Target, FMN-binding protein: MLDKKLLEVLTSPPDAAVAIVTQGKDGPHVVNSWNSYAQITEDDKILFPAGRMNETEQNIRANNRVKMTICNREVQGISYKGTGFLVIGTAEFAAKGPDYDTVKAKFPWARAALAIKVESAEQTL

Starting nanobody, numbered sequentially along the chain: QLQLVESGGGLVQAGGSMRLSCAASRNIDDYVMGWHRQAPGKQRELVAKIGGSYIIYADSVKGRFTISRDNTKNTVYLQMNSLKVEDTAVYYCAARLSISKPIYWGQGTQVTVSS

Co-folded model of the target and the binder:
Amino acid sequence: MLDKKLLEVLTSPPDAAVAIVTQGKDGPHVVNSWNSYAQITEDDKILFPAGRMNETEQNIRANNRVKMTICNREVQGISYKGTGFLVIGTAEFAAKGPDYDTVKAKFPWARAALAIKVESAEQTL
Amino acid sequence: QLQLVESGGGLVQAGGSMRLSCAASRNIDDYVMGWHRQAPGKQRELVAKIGGSYIIYADSVKGRFTISRDNTKNTVYLQMNSLKVEDTAVYYCAARLSISKPIYWGQGTQVTVSS
């Protein structure tokens, strides 16, 4: 089960950028997605549709550790409206199977599902 | 310590309905709550889980079961409709504060669906 506040940040409007960070050979590599693209699996993975993300995919194959950040301006934070999370976990690209099917059904342009298995989630504001 | 106590289980005819309740010993506002089940000889499986308005169902129960919560009563419900013999299991309430924290489990309530 993921943190209740993390689920709220990921699934509530308005749309907000997700930053996904992988370890590249020349330092961190960063791509964006959107919280409106996120889908949560029964086993508590966070799925994103991957269109391109070629370098992100290569980085994950070499070192599958990822960091992800997401904020939502309308979700109540610790002191103010607006909150965010730092998520740490491992990732894989799925070009077939149930994660791929889940992503493909909603995002027909996707070539793969980027599946993030969450190991920790920390509320940052 | 969070304690969870399930109630409402029993014997029901196939096609029938049943409502399970899970009473928590303290405030559950910040918890993701869920129901799992374990049939004889099988592993425990997810049935449903609920955060705030975010809800996930197992495919096998979609359209038949409804999870809900009443945070003012520290209680979680599972409404089970159109029950099938394969729904026969011990049903467990579950609660988790964070992915980095352990899951709290209830003792379970038996649901038996007869043909």
């Amino acid at each position: 089960m993921l943190d209740k506040k993390l689920l709220e940040v990921l699934t509530s409007p308005p749309d907000a950028a997700v930053a996904i960070v992988t370890q590249g050979k020349d330092g961190p590599h960063v791509v964006n997605s959107w919280n409106s693209y996120a889908q949560i699996t029964e086993d508590d993975k966070i799925l994103f549709p991957a269109g391109r993300m070629n370098e992100t995919e290569q980085n994950i194959r070499a070192n599958n550790r990822v960091k992800m950040t997401i904020c939502n301006r309308e979700v109540q934070g610790i002191s103010y409206k607006g909150t965010g999370f730092l998520v740490i976990g491992t990732a894989e690209f799925a070009a077939k199977g149930p994660d791929y099917d889940t992503v493909k059904a909603k995002f027909p342009w996707a070539r793969a599902a980027l599946a993030i298995k969450v190991e920790s989630a920390e509320q940052t504001l | 310590q969070l304690q969870l106590v399930e109630s409402g289980g029993g014997l029901v005819q196939a096609g029938g309905s049943m409502r399970l309740s899970c009473a928590a010993s303290r405030n559950i506002d910040d918890y993701v709550m869920g129901w799992h089940r374990q049939a004889p000889g099988k592993q425990r499986e997810l049935v449903a889980k609920i955060g705030g308005s975010y809800i996930i169902y197992a495919d096998s129960v979609k359209g038949r079961f409804t999870i809900s919560r009443d945070n003012t009563k520290n209680t979680v419900y599972l409404q089970m409709n159109s029950l099938k013999v394969e729904d026969t299991a011990v049903y467990y309430c579950a609660a988790r504060l964070s992915i980095s924290k352990p899951i709290y489990w209830g003792q379970g309530t038996q649901v038996t669906v007869s043909s």

All structures and binding outcomes here are computed predictions, not measurements.

## Variant 1: p.Gly34Ile

The p.Gly34Ile variant looks, in the prediction, like a worse binder than the starting design. Gly34 in CDR1 only grazes target Met1, and with isoleucine there the nanobody has no reliable placement on the target. A branched side chain may need more room than this position offers. The starting design remains the current lead.

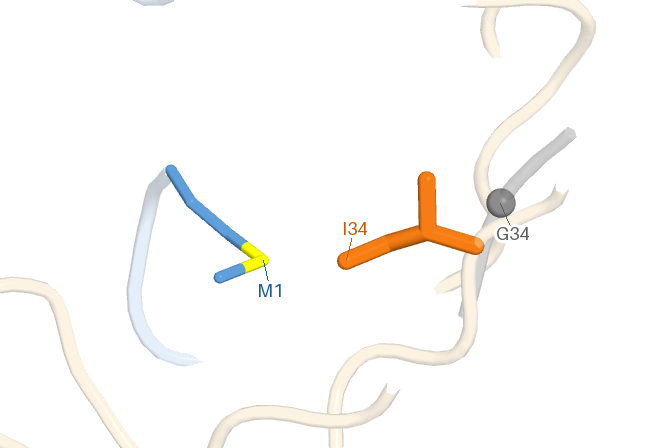
The p.Gly34Ile mutation beside target Met1, with the old residue in gray, the new one in orange and the target in blue. Throughout, dashed lines are the polar contacts of just the one model drawn; the text follows the consensus of the predictions, so the two can differ.

## Variant 2: p.Arg96Glu

Bottom line on p.Arg96Glu: poorer predicted binding. Arg96 in CDR3 lies against target Met1, whereas the glutamate variant yields no trustworthy complex. Shortening the side chain may remove a surface for the methionine to rest on, and the charge reversal could also contribute. Arg96 stays.

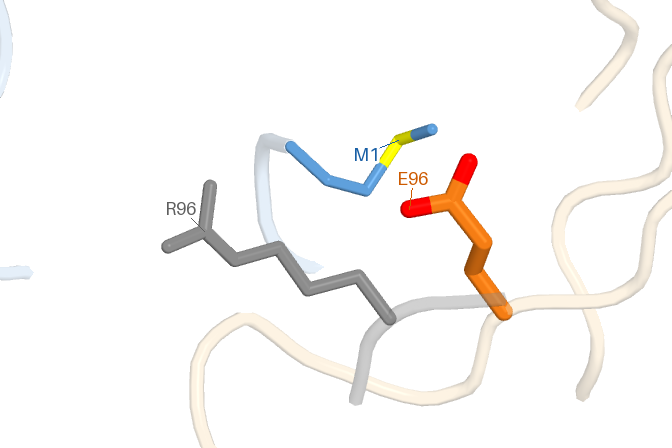
The p.Arg96Glu mutation and target Met1.

## Variant 3: p.Ile99Tyr

With p.Ile99Tyr in place, modelled binding is weaker than for the current lead. Ile99 in CDR3 nestles against target Leu2, Val118, Ser120 and Ala121, and its backbone hydrogen-bonds to target Asp3. The tyrosine variant cannot be placed with confidence, which suggests that a large aromatic ring fits this patch poorly. It is dropped.

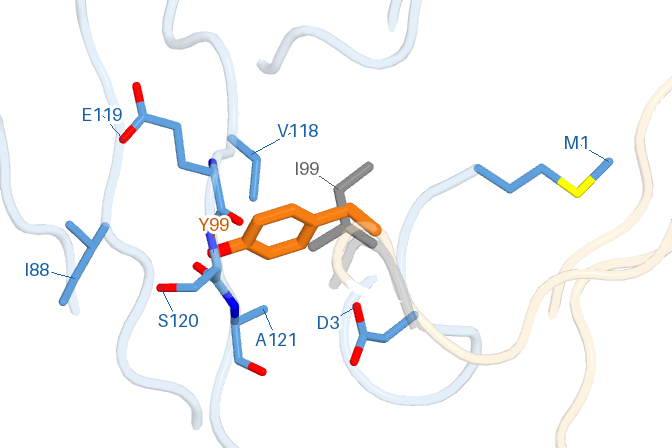
The p.Ile99Tyr variant overlaid on the earlier design's pose, near target Asp3, Val118, Ser120 and Ala121.

## Variant 4: p.Val32Thr

Computed for p.Val32Thr: much tighter binding to the target. Val32 in CDR1 rests against target Met1 and Lys4. Threonine keeps the Met1 contact and adds hydrogen bonds to the backbone of target Leu2 and Lys4, while binder Arg69 comes to lie against Lys4.

The two side chains have nearly the same shape, so the gain probably comes from exchanging a methyl for a hydroxyl that can pair with the target's main chain. This variant becomes the current lead.

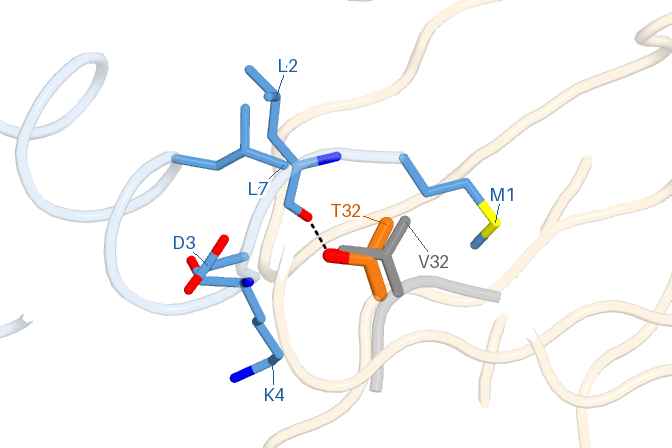
The p.Val32Thr mutation among target Met1, Leu2, Asp3, Lys4 and Leu7.

## Variant 5: p.Thr32Val and p.Ile56Tyr

If p.Thr32Val and p.Ile56Tyr are made, binding is expected to be poorer. Binder position 32 loses its hydrogen bonds and again simply touches target Met1 and Lys4. In CDR2, Ile56 contacts target Ile40 and Glu42, while Tyr56 lies against Glu42 and hydrogen-bonds to it.

Binder Lys49 and Tyr54 also lose their hydrogen bonds to the target backbone, though binder Asp59 no longer sits near the like charge of Glu42. The missing threonine hydroxyl is a plausible cost, but the tyrosine's own effect is unresolved. Neither mutation is kept.

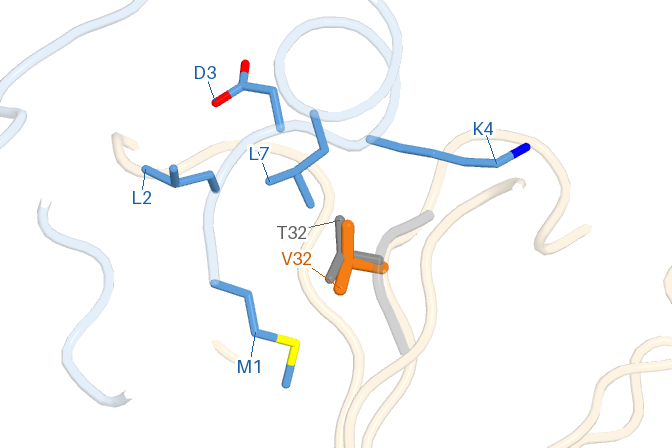
The p.Thr32Val mutation near target Met1, Leu2 and Lys4.

## Variant 6: p.Ala95Leu

If p.Ala95Leu is engineered into this binder, the target is predicted to find it a far looser partner. Ala95 in CDR3 makes only glancing contact with target Met1, and leucine leaves no dependable binding geometry. The extra bulk may crowd the methionine or disturb the base of the loop. Ala95 is retained.

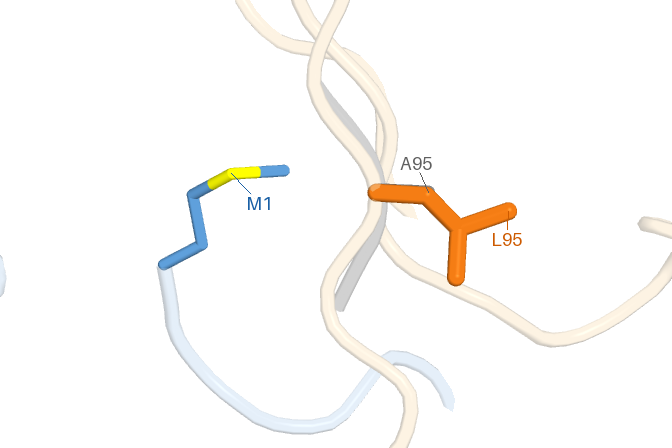
The p.Ala95Leu variant overlaid on the earlier design's pose, beside target Met1.

## Variant 7: p.Asp30Ile

In the model, the p.Asp30Ile variant looks like neither a better nor a worse binder than the current lead. Both aspartate and isoleucine at this CDR1 position merely brush target Lys4, which may explain the tolerance. Neighbouring binder Asp29 gains a salt bridge to that lysine without evident net benefit. The mutation is not carried forward.

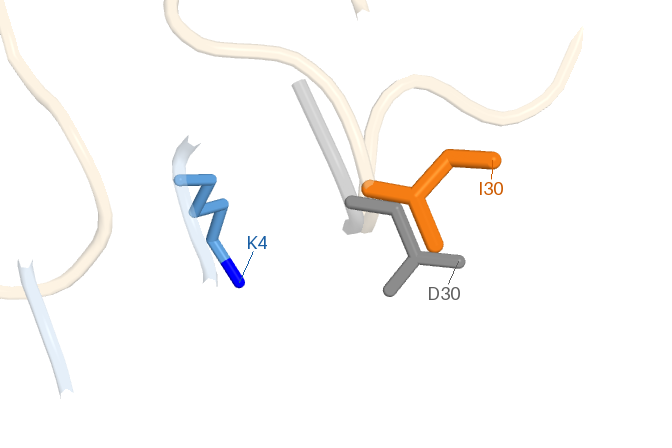
The p.Asp30Ile mutation and target Lys4.

## Variant 8: p.Thr32Asp

Bottom line on p.Thr32Asp: far poorer predicted binding. Binder Thr32 touches target Met1 and hydrogen-bonds to the backbone of Leu2 and Lys4, but aspartate gives no credible complex. Polarity alone seems insufficient: a carboxylate cannot donate a hydrogen bond as a hydroxyl can, and its charge is costly to bury. Thr32 stays.

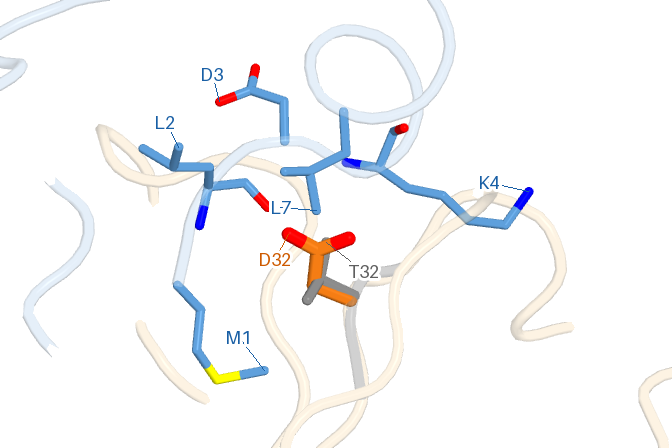
The p.Thr32Asp variant overlaid on the earlier design's pose, near target Met1, Leu2 and Lys4.

## Variant 9: p.Ser53Lys and p.Ser100Asp

With p.Ser53Lys and p.Ser100Asp in place, predicted binding is much weaker than for the current lead. Neither Ser53 in CDR2 nor Ser100 in CDR3 has a consistent target contact, yet the double mutant cannot be positioned reliably. The contacts do not explain the loss or show which mutation causes it. Both serines stay.

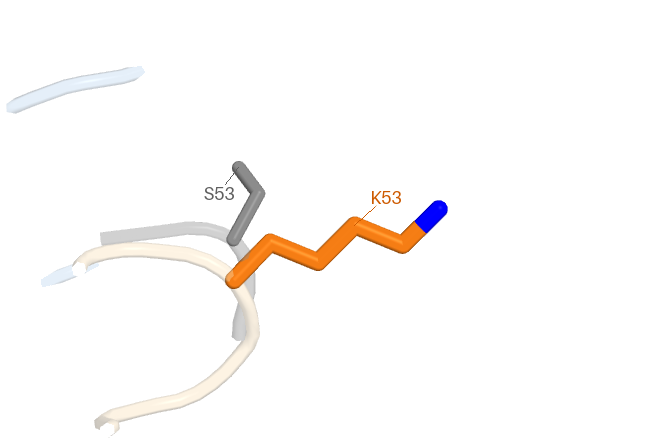
The p.Ser53Lys mutation overlaid on the earlier design's pose, with no target residue close enough to draw.

## Variant 10: p.Tyr54Ile

Computed for p.Tyr54Ile: essentially unaltered binding. Tyr54 in CDR2 leans on target Thr11 and Ile40 and hydrogen-bonds to the Ile40 backbone. Isoleucine keeps only the Thr11 contact, but binder Ser53 gains a hydrogen bond to Thr11, which may offset the loss. The current lead keeps Tyr54.

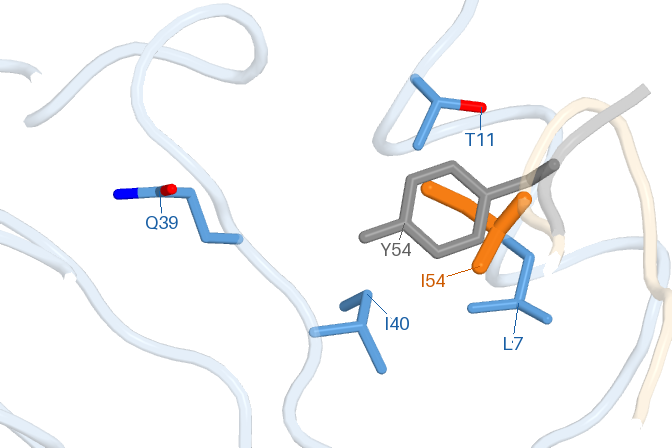
The p.Tyr54Ile mutation with target Leu7, Thr11, Gln39 and Ile40.

## Variant 11: p.Gly34Pro and p.Tyr57Phe

If p.Gly34Pro and p.Tyr57Phe are made, binding is expected to be far poorer. Binder Gly34 skims target Met1, and Tyr57 in CDR2 skims target Glu42. After both changes, no convincing bound arrangement emerges. Proline could distort the backbone at position 34, although its effect cannot be separated from loss of the tyrosine hydroxyl. Both are dropped.

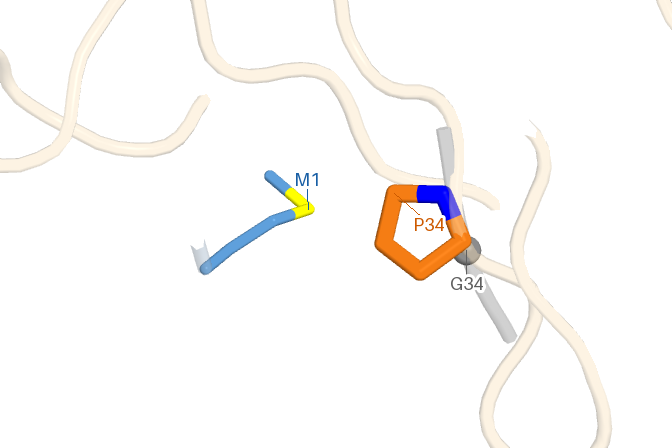
The p.Gly34Pro mutation beside target Met1.

## Variant 12: p.Gly34Tyr and p.Ile99Val

Engineering p.Gly34Tyr and p.Ile99Val into this binder is predicted to make it a much looser partner. In the current lead, Gly34 just reaches target Met1, while Ile99 contacts target Leu2, Val118 and Ser120. The variant's placement is too uncertain to assign new contacts. Crowding at position 34 would agree with variant 1, but this pair alone cannot settle the cause. The current lead stands.

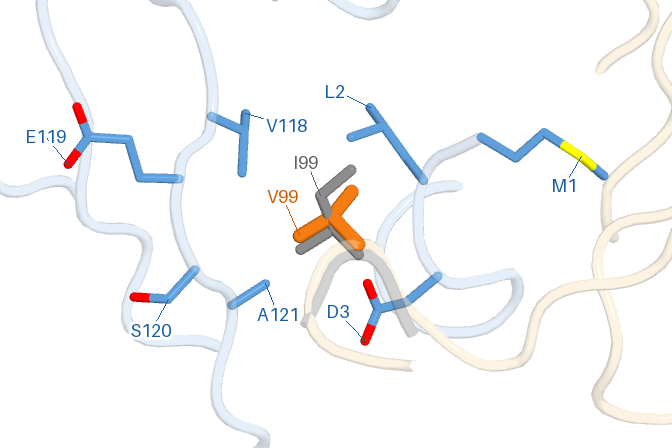
The p.Ile99Val mutation overlaid on the earlier design's pose, near target Leu2, Val118 and Ser120.

## Variant 13: p.Ile56Phe and p.Tyr57Ser

The variant with p.Ile56Phe and p.Tyr57Ser looks, as modelled, like a better binder than the current lead. Binder Ile56 touches target Ile40 and Glu42, whereas Phe56 touches only Glu42, and Ser57 gives up the tyrosine's marginal contact with that glutamate. Binder Tyr54 loses its hydrogen bond to the Ile40 backbone.

Binder Asp59 is no longer close to target Glu42, so reduced repulsion may help, but the contacts offer little other explanation and neither mutation can take sole credit. Both enter the current lead.

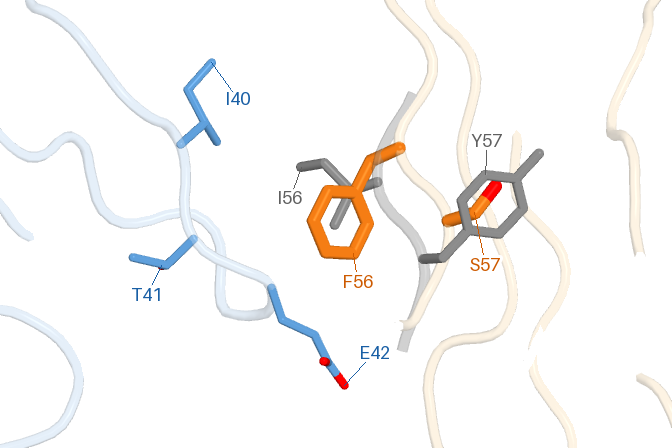
The p.Ile56Phe and p.Tyr57Ser mutations with target Ile40, Thr41 and Glu42.

## Variant 14: p.Ile99Pro

Bottom line on p.Ile99Pro: much poorer computed binding. Binder Ile99 fits against target Leu2, Val118 and Ser120 and makes a backbone hydrogen bond to target Asp3. The proline variant has no well-defined complex. Proline lacks an amide hydrogen and restricts the main chain, so it may break that bond or reshape CDR3. It is not kept.

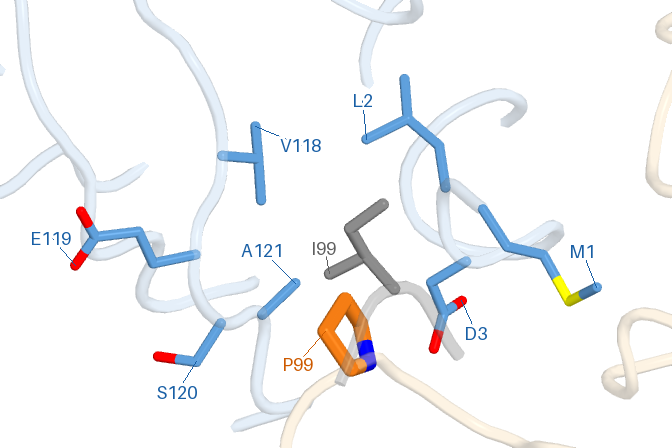
The p.Ile99Pro mutation near target Leu2, Asp3, Val118 and Ser120.

## Variant 15: p.Ile99Val

With p.Ile99Val in place, predicted binding is stronger than for the current lead. Valine preserves the packing against target Leu2, Val118 and Ser120 and the backbone hydrogen bond to target Asp3. These unchanged contacts do not explain the gain, though a branched side chain one carbon smaller may fit more easily.

The result also points to p.Gly34Tyr as the likely problem in variant 12, allowing for the different CDR2 background. Val99 joins the current lead.

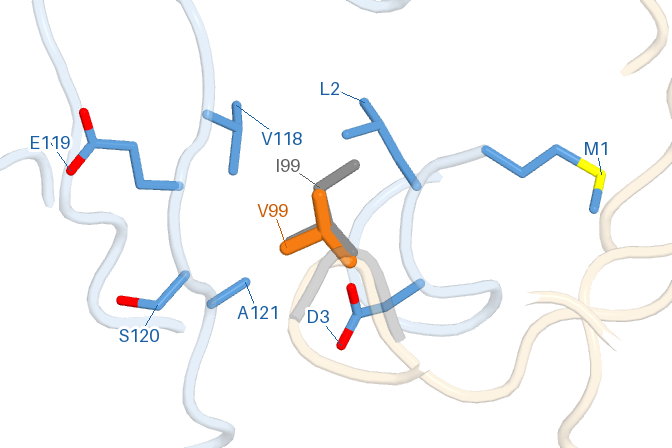
The p.Ile99Val mutation near target Leu2, Asp3, Val118 and Ser120.

## Variant 16: p.Tyr31Arg

Computed for p.Tyr31Arg: far weaker binding. Tyr31 in CDR1 only lightly touches target Lys4, yet the arginine variant finds no reliable position on the target. A positive charge near that lysine may be unfavorable, or the ring may help shape the loop carrying binder Thr32. Tyr31 stays.

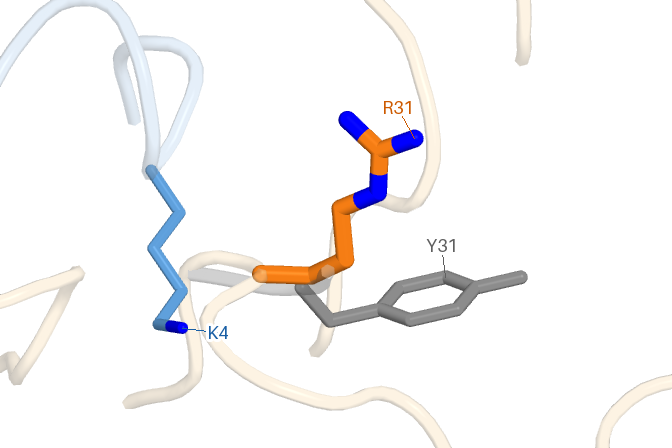
The p.Tyr31Arg variant overlaid on the earlier design's pose, beside target Lys4.

## Variant 17: p.Phe56Gln

If p.Phe56Gln is made, binding is expected to be better. Binder Phe56 rests on target Glu42, while glutamine instead hydrogen-bonds to the backbone of target Ile40. Glu42 gains packing from binder Leu46 and a backbone hydrogen bond from binder Asp59. Binder Lys49 shifts its hydrogen bond from the backbone of target Glu42 to that of Thr41, and binder Arg69 stops packing against target Lys4.

An amide plausibly suits the exposed main chain of this target strand better than a ring does, although the surrounding adjustments may share in the gain. This variant becomes the current lead.

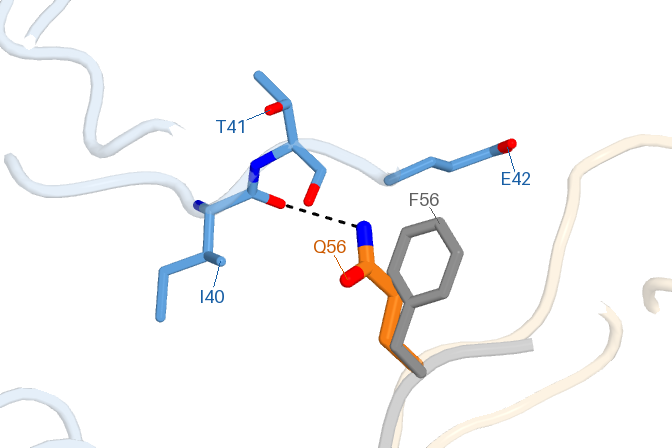
The p.Phe56Gln mutation with target Ile40, Thr41 and Glu42.

## Variant 18: p.Tyr54Glu

If p.Tyr54Glu is engineered into this binder, the target is predicted to find it a much looser partner. Binder Tyr54 now covers target Leu7, Thr11 and Ile40, and glutamate leaves no dependable complex. Since isoleucine is tolerated in variant 10, the likely problem is a charge against this largely nonpolar patch. Tyr54 is retained.

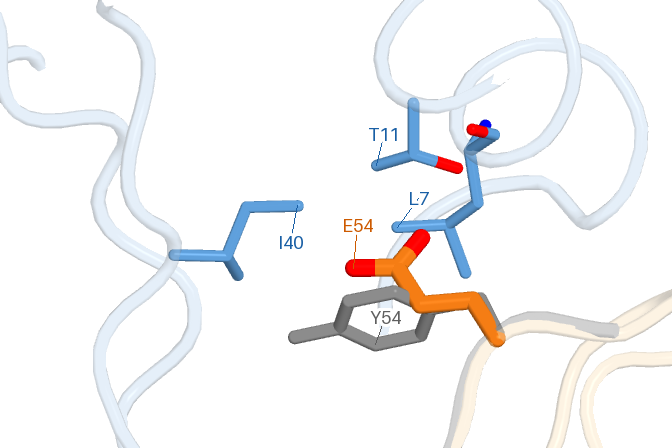
The p.Tyr54Glu variant overlaid on the earlier design's pose, near target Leu7, Thr11 and Ile40.

## Variant 19: p.Thr32Val

The p.Thr32Val variant looks, by prediction, like a far worse binder than the current lead. Valine touches target Met1 and Lys4 but cannot make threonine's hydrogen bonds to the Leu2 and Lys4 backbone. Binder Lys49 also loses its bond to target Thr41, and binder Ala94 its contact with target Met1. This reversal mirrors variant 4 and supports the importance of the hydroxyl. Thr32 stays.

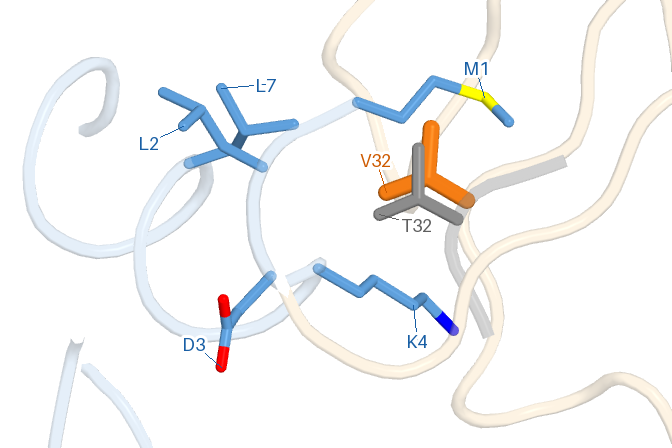
The p.Thr32Val mutation among target Met1, Leu2, Asp3, Lys4 and Leu7.

## Best design

Variant 17 ranks highest, with far better predicted binding than the starting design. Relative to that start, it carries p.Val32Thr, p.Ile56Gln, p.Tyr57Ser and p.Ile99Val.

Final sequence: QLQLVESGGGLVQAGGSMRLSCAASRNIDDYTMGWHRQAPGKQRELVAKIGGSYIQSADSVKGRFTISRDNTKNTVYLQMNSLKVEDTAVYYCAARLSVSKPIYWGQGTQVTVSS

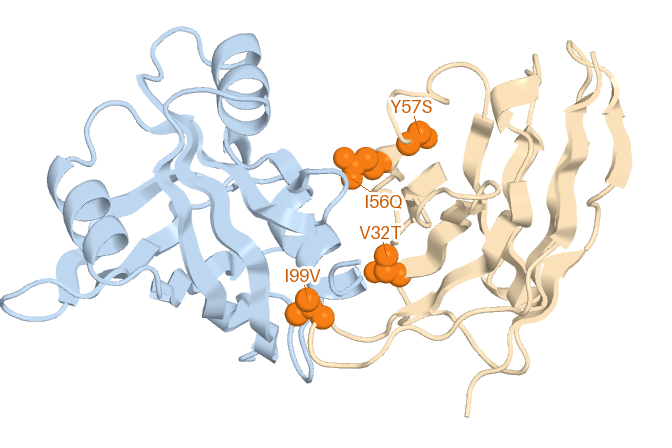
The whole final complex, with the target in pale blue, the binder in pale orange and side chains that differ from the start as orange spheres.

## What the target wants

The predictions favor a binder that combines compact packing with hydrogen bonds to the target's backbone. At the target's N terminus, the clearest preference is for threonine at binder position 32, whose hydroxyl reaches the main chain of Leu2 and Lys4. Binder position 99 does best with a small, branched, nonpolar side chain against target Leu2, Val118 and Ser120, and a backbone free to bond to Asp3. Around these, binder Ala94 and Arg96 contact target Met1, while binder Asp29 and Ser98 bond to target Lys4 and Asp3, respectively.

In CDR2, the models favor glutamine at 56 for the backbone of target Ile40, and tyrosine or isoleucine at 54 beside target Thr11. Binder Lys49 supplies a salt bridge to target Asp44, although no variant tests it.

The predictions argue against added bulk at binder positions 34 and 95, valine or aspartate at 32, tyrosine or proline at 99, arginine at 31, and glutamate at 54 or 96. Lysine at 53 together with aspartate at 100 is also disfavored. Several of these positions hardly meet the target, so sparse contact is no assurance that a residue can be changed freely.